Q: What is the target, and where does the binder sit?

A: It is a WXG100 family type VII secretion target, possibly one domain of it. The site is mostly helical, mixing hydrophobic and polar side chains. The structures and binding effects here are computational predictions, not measurements.

Q: The target sequence is MATGLKGMNTEQGRKLATSCTSDAQQILTITKDLTRQLQETEWYGQDADTFRNSWTSQYTKALKQVATALEGASAHLKKEAAAQDQASGA

The starting three-helix minibinder, our first parent sequence, is MSIEEFKKLIKEFPKRLSSDPLKKFLEFLKKIKSVIESLMSSGYESEELVLALEVVEAEIEVLEKSL

The predicted pose of the binder on its target:
């Protein structure tokens, strides 16, 4: 089994986990903000409707998948840090 | 959706939105790429993370050409 956190102590691992969670939350916030700005843009008609629908169904899904991957990494890092603390008596 | 479809969608954003929020998003994406690379260097890897890196790199590429 890999060590899980090559070259990192538990402090560095938890710091990276916090960054992953913060970045995941920020991706979702940016997605929401860009979606709002796109809806507020004075661009109308069938081409605009088609693009906005593609944005909602495809682009936000891709960004949410990035956020989900970062949350999974954060959970993994926290779990590894906790396991290392238990093994070392910290 | 495919990376090519994703690239087509994000090319329309610089045409419709102001550049300031997109430049901040670009800077943020570069931070995300660095975080993902750090995770992989530390030995953590998943298919989800590989796909996330592809999405992030594709968006950086488009935004840098557009901004």
């Amino acid at each position: 089994m890999a060590t899980g956190l090559k070259g990192m102590n538990t402090e560095q691992g938890r710091k990276l986990a916090t960054s992953c969670t913060s970045d995941a939350q920020q991706i979702l916030t940016i997605t929401k903000d860009l979606t709002r700005q796109l809806q507020e843009t004075e661009w109308y008609g069938q081409d605009a409707d088609t693009f906005r629908n593609s944005w909602t169904s495809q682009y936000t899904k891709a960004l949410k998948q990035v956020a989900t991957a970062l949350e999974g990494a954060s959970a993994h890092l926290k779990k590894e840090a906790a396991a290392q603390d238990q093994a070392s008596g910290a | 959706m495919s990376i090519e479809e994703f690239k087509k969608l994000i090319k329309e954003f610089p045409k419709r939105l102001s550049s300031d929020p997109l430049k901040k998003f670009l800077e943020f994406l570069k931070k995300i790429k660095s975080v993902i690379e750090s995770l992989m260097s530390s030995g953590y890897e998943s298919e989800e993370l590989v796909l996330a890196l592809e999405v992030v790199e594709a968006e950086i590429e488009v935004l840098e050409k557009s901004l």

In round one, binder Glu12 contacts target Phe51, Leu17 meets target Gln37, and Val35 grazes target Leu16, Cys20, Asp23 and Leu70. Is the Glu12Ser+Leu17Asp+Val35Ile variant a stronger or weaker binder than the parent sequence?

A: Far weaker, by prediction, with no reliable placement on the target. Charge replacing hydrophobic Leu17 may contribute, but the replacements aren't separated.

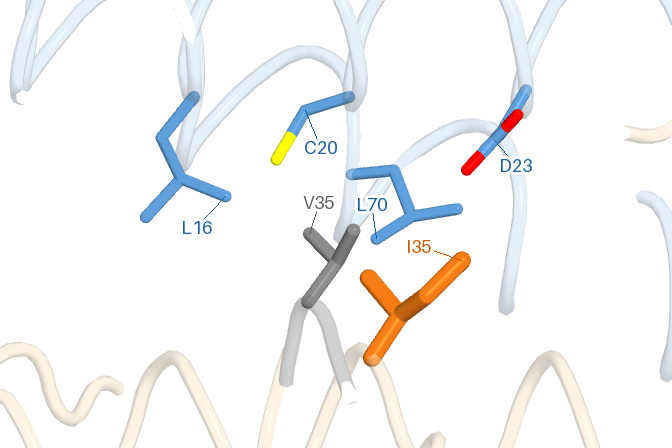
Val35Ile near target Leu16, Cys20, Asp23 and Leu70, with the old side chain gray, the new one orange and target residues blue. In every panel, a dashed line is a polar contact in that particular model; the description keeps to bonds found in a majority of the models.

Q: Leu9, in the first helix, lies against target Phe51, Ser54 and Tyr59. Would Leu9Thr hurt binding?

A: No, likely no real effect. Threonine keeps Ser54 and hydrogen-bonds to target Gln58, perhaps offsetting the lost aromatic contacts.

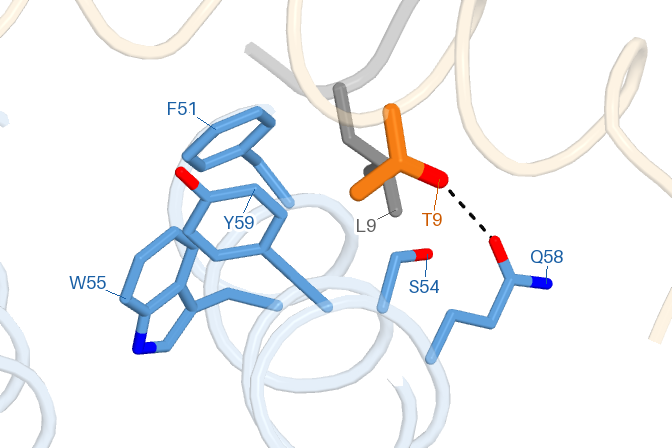
Leu9Thr with target Phe51, Ser54, Trp55, Gln58 and Tyr59.

Q: Back at Glu12, beside target Phe51, say whether Glu12Ile hurts or helps.

A: Neither, in the prediction. Isoleucine also touches Phe51, so the charge seems dispensable.

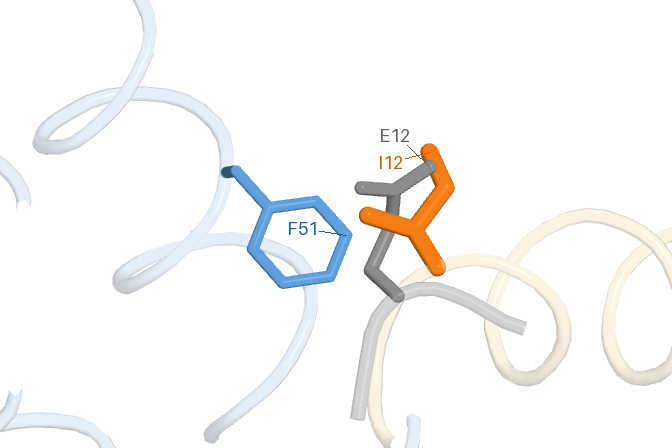
Glu12Ile beside target Phe51.

Q: Phe13 nestles among target Leu34, Phe51, Trp55 and Tyr59. Ile36 skims target Leu70, and Leu39 contacts target Leu16, Cys20, Ala73 and Leu77. Is binding better with Phe13Met+Ile36Leu+Leu39Met?

A: No, it is predicted to be much worse, and the complex is uncertain. All remain hydrophobic, so shape may matter, though no single replacement can be blamed.

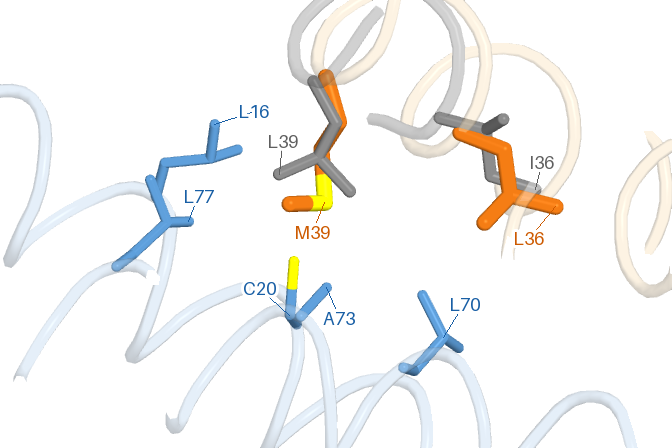
Leu39Met and Ile36Leu with target Leu16, Cys20, Leu70, Ala73 and Leu77.

Q: Phe25, in the second helix, covers target Ile30, Leu34 and Leu63, while loop residue Tyr44 meets target Ala73 and His76. Does Phe25Ser+Tyr44His make a stronger or weaker binder?

A: A much weaker one is predicted, without a dependable binding position. Serine probably leaves that hydrophobic patch uncovered, though histidine may contribute.

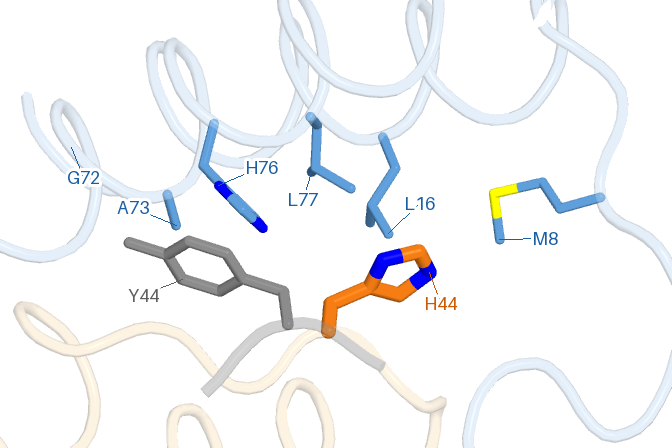
Tyr44His with target Met8, Leu16, Gly72, Ala73, His76 and Leu77.

Q: Phe13 and Phe25 occupy those same target patches, and third-helix Ala52 touches target Val66. Would Phe13Pro+Phe25Trp+Ala52Leu hurt?

A: Yes, it's predicted to hurt badly, and no clear arrangement emerges. Proline could disrupt the first helix, and either larger residue could crowd the interface.

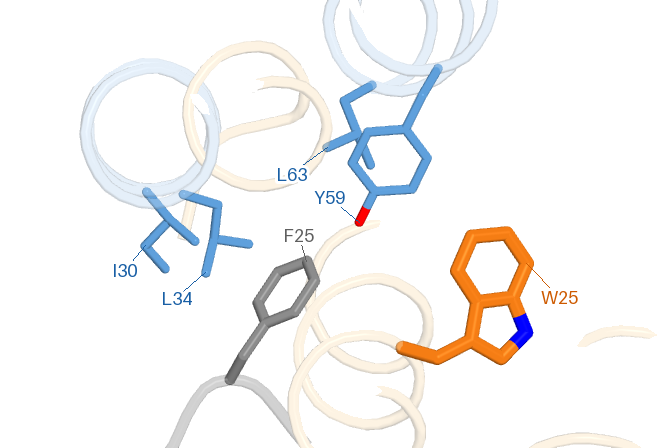
Phe25Trp, with the variant laid onto the earlier design's pose, near target Ile30, Leu34, Tyr59 and Leu63.

Q: Phe28 spans target Asp23, Gln26, Ile27 and Ile30, and Ala52 faces target Val66. Does Phe28His+Ala52Val hurt or help?

A: It hurts predicted binding severely, leaving the docking unresolved. Histidine may be too polar for the isoleucines, or valine too bulky.

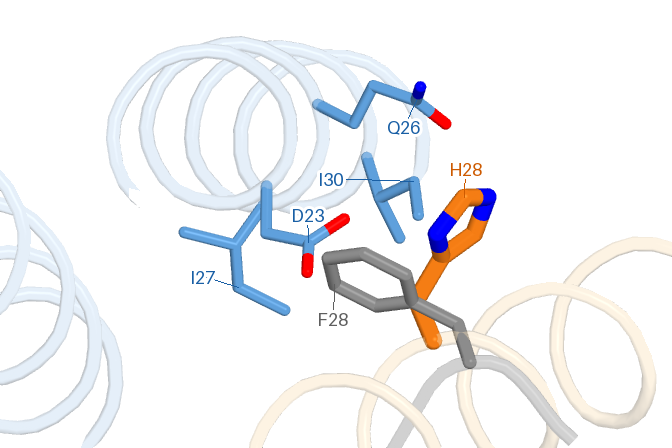
Phe28His with target Asp23, Gln26, Ile27 and Ile30.

Q: Glu12 still rests against target Phe51. Does Glu12Ala improve binding?

A: No, the prediction is about the same. Even alanine reaches Phe51, suggesting that this position asks little of its side chain.

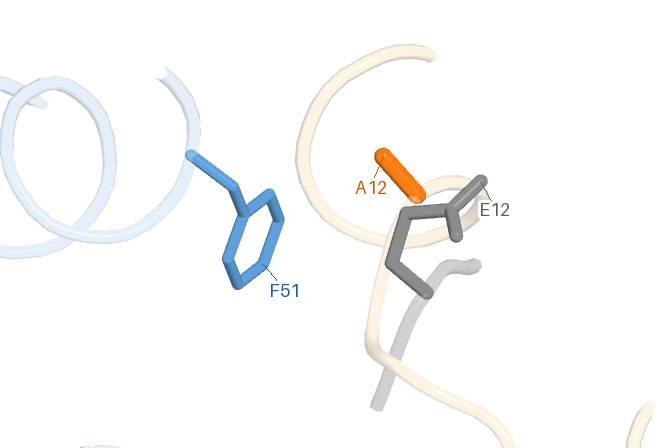
Glu12Ala beside target Phe51.

Q: Leu9 contacts target Phe51, Ser54 and Tyr59, and Ile36 brushes target Leu70. Is Leu9Thr+Ile36Lys stronger or weaker than the parent sequence?

A: Weaker, as modelled. Threonine retains only Phe51, lysine finds no stable partner, and contacts shift elsewhere, with binder Val55 leaving target Val66. Since Leu9Thr alone is neutral, lysine is the likelier cause, perhaps by bringing charge into hydrophobic surroundings.

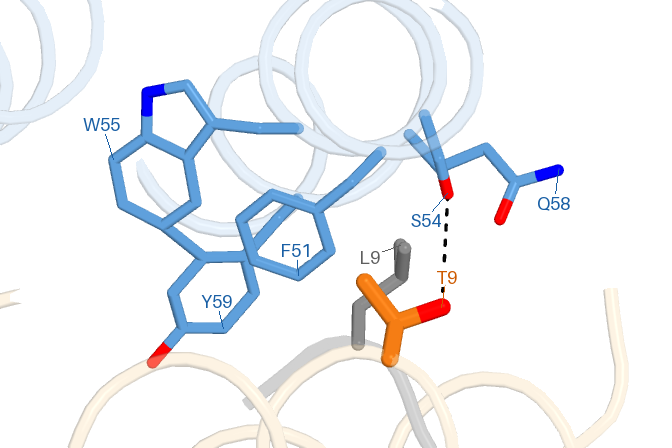
Leu9Thr with target Phe51, Ser54, Trp55, Gln58 and Tyr59.

Q: Glu59, in the third helix, touches and hydrogen-bonds to target Tyr59. Would Glu59Asp hurt?

A: No, it should help, actually, and this becomes the parent sequence. Aspartate makes the same contacts, so they don't explain the gain. A shorter side chain may hold the bond with less flexibility.

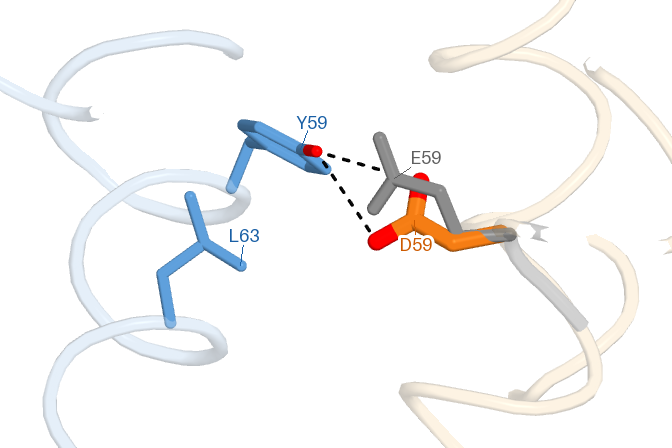
Glu59Asp with target Tyr59 and Leu63.

Q: Phe28 lies across target Asp23, Gln26, Ile27 and Ile30, while Val35 and Ile36 lightly touch the target around Leu70. Say whether Phe28Trp+Val35Ile+Ile36Met hurts or helps.

A: It hurts greatly, by prediction. Tryptophan hydrogen-bonds to Gln26 but loses Asp23, Ile35 remains marginal, and Met36 settles against Leu70. Binder Val55 loses target Ala62, so added bulk may shift the helices.

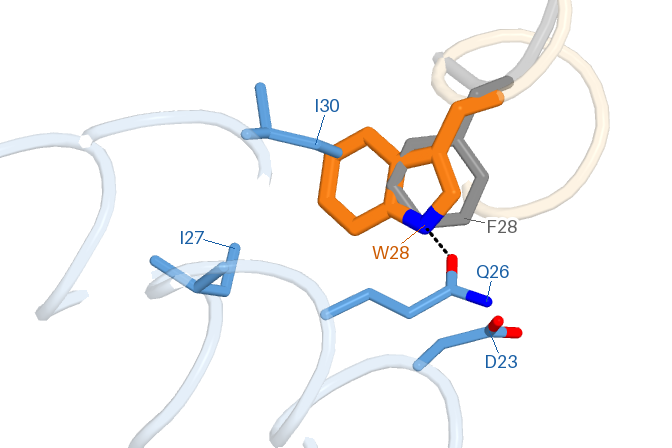
Phe28Trp with target Asp23, Gln26, Ile27 and Ile30.

Q: Phe13 now contacts target Phe51, Trp55 and Tyr59, and loop residue Gly43 has no consistent partner. Is binding better with Phe13Met+Gly43Glu?

A: Yes, predicted binding improves, and both enter the parent sequence. Methionine keeps Trp55 and Tyr59. Glu43 forms a salt bridge with target Lys6 and a backbone hydrogen bond to target Thr3, while binder Ser42 loses its backbone bond to Lys6. Either replacement could be responsible, but Phe13Met alone seems unlikely to explain round four.

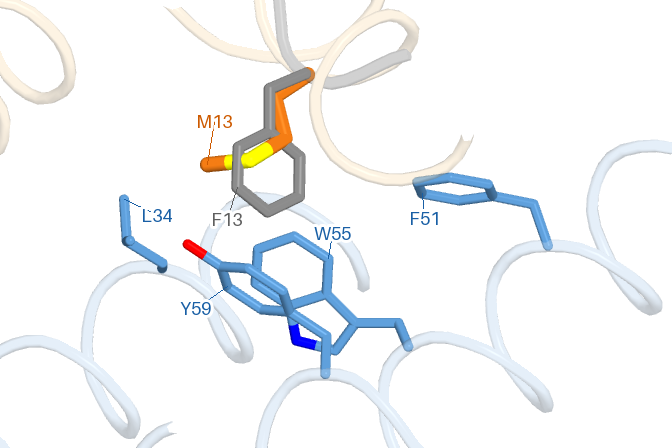
Phe13Met with target Leu34, Phe51, Trp55 and Tyr59.

Q: Leu49, in the third helix, just reaches target Ala69. Is Leu49Trp a stronger or weaker binder?

A: Much weaker in the prediction, with no trustworthy bound structure. There may be no room for so large a ring.

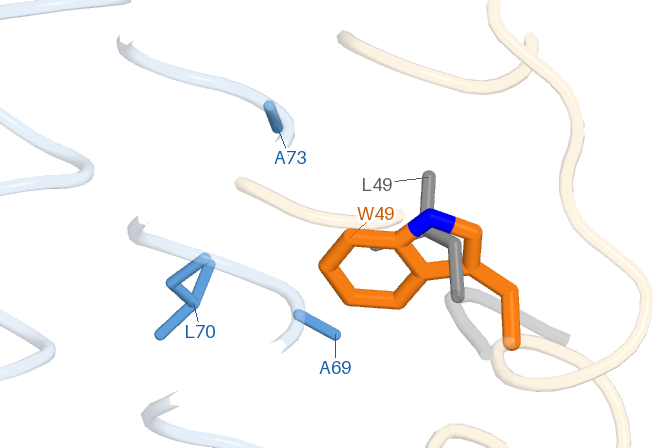
Leu49Trp with target Ala69, Leu70 and Ala73.

Q: Leu9 now touches target Phe51 and Ser54. Would Leu9Asn hurt?

A: Yes, it's predicted to hurt considerably. Only the Phe51 contact remains. Asparagine lacks the methyl groups of leucine and threonine and suits helices poorly, which may explain the difference, although threonine's rounds use an earlier parent sequence.

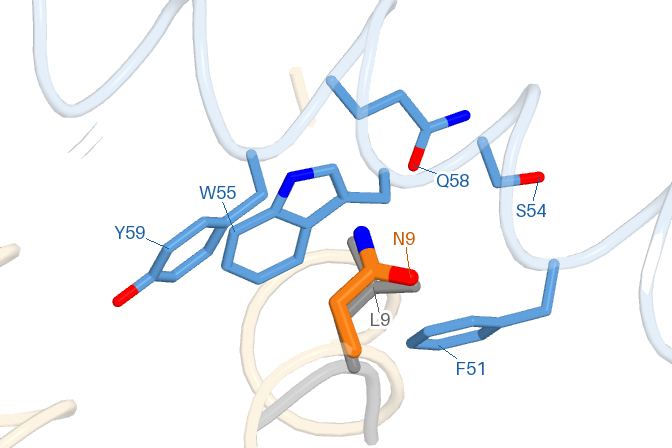
Leu9Asn with target Phe51, Ser54, Trp55, Gln58 and Tyr59.

Q: Met1 touches target Gln58, Arg16 contacts target Trp43 and makes a backbone hydrogen bond to target Thr41, and Val55 meets target Ala62 and Val66. Does Met1Val+Arg16Phe+Val55Ile hurt or help?

A: Neither, as computed, so the parent sequence stays. Val1 disengages, Ile55 keeps the same partners, and Phe16 lies against target Leu38, Thr41, Trp43 and Phe51 without the hydrogen bond. Gains and losses may cancel.

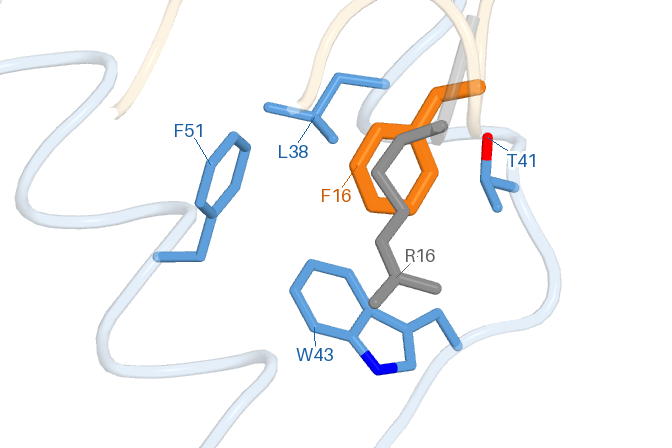
Arg16Phe with target Leu38, Thr41, Trp43 and Phe51.

Q: Tyr44 now contacts target Ala2, Ala73 and His76. Does Tyr44Met bind better?

A: No, about the same is expected. Methionine trades Ala2 for target Leu77, suggesting that an aromatic ring is optional here.

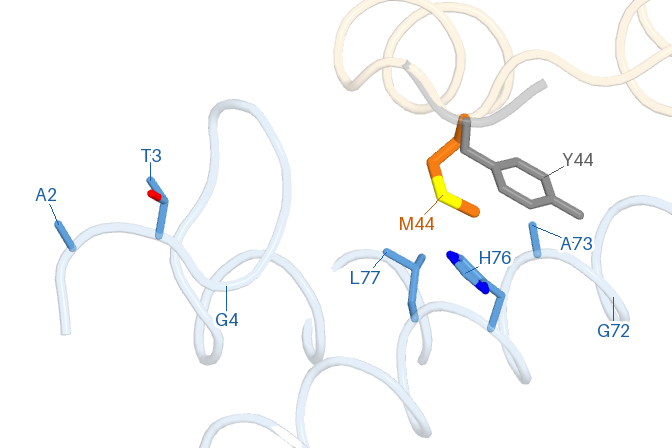
Tyr44Met with target Ala2, Thr3, Gly4, Gly72, Ala73, His76 and Leu77.

Q: Second-helix Pro21 touches target Gln37, Ile32 meets target Asp23 and Leu70, and Glu43 bonds to target Thr3 and Lys6. Is Pro21Lys+Ile32Val+Glu43Gly stronger or weaker?

A: Stronger, by prediction, and it becomes the parent sequence. Lys21 forms a salt bridge with target Asp33, despite the like charge of target Arg36 nearby. Val32 keeps only Asp23, Gly43 gives up the loop bonds, and binder Leu17 gains target Trp55. The new charge pair may help, but its effect isn't isolated.

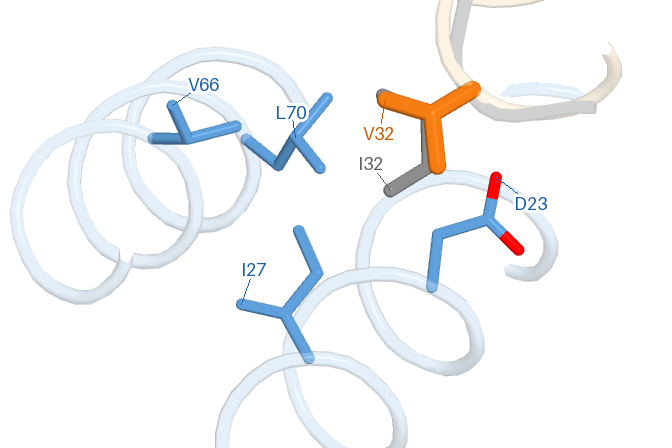
Ile32Val with target Asp23, Ile27, Val66 and Leu70.

Q: Which design is best overall?

A: That one, which carries Phe13Met+Pro21Lys+Ile32Val+Glu59Asp relative to the start. It is predicted to bind far better, with a confidently modelled interface. Its sequence is MSIEEFKKLIKEMPKRLSSDKLKKFLEFLKKVKSVIESLMSSGYESEELVLALEVVEADIEVLEKSL

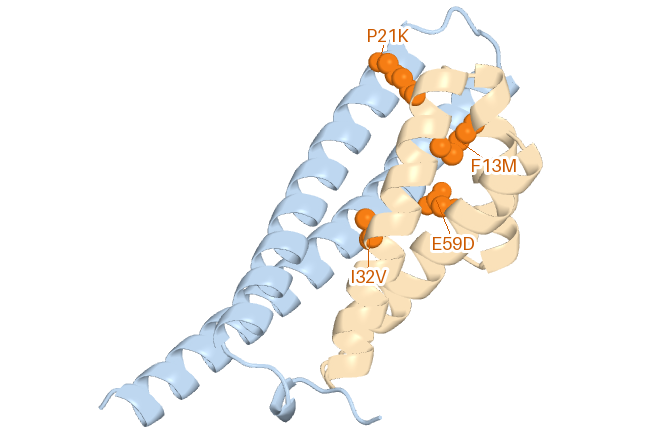
The final complex, with the target pale blue, the binder pale orange and side chains differing from the start as orange spheres.

Q: What does this target want from a binder?

A: The predictions favor hydrophobic coverage along its helices: binder Met13 against target Trp55 and Tyr59, Phe25 and Phe28 around target Ile30, Leu39 between target Leu16 and Leu77, and compact Ala52, Val55 and Val56 against target Val66. Among polar contacts, they favor aspartate at binder position 59 for target Tyr59 and, less certainly, lysine at 21 for target Asp33. Position 12 tolerates alanine or isoleucine, and 44 accepts methionine.

They disfavor asparagine at binder position 9, tryptophan at 49 and probably lysine at 36. Replacing Phe25 or Phe28, or enlarging Val35 or Ala52, also looks risky, though that evidence comes only from combined replacements.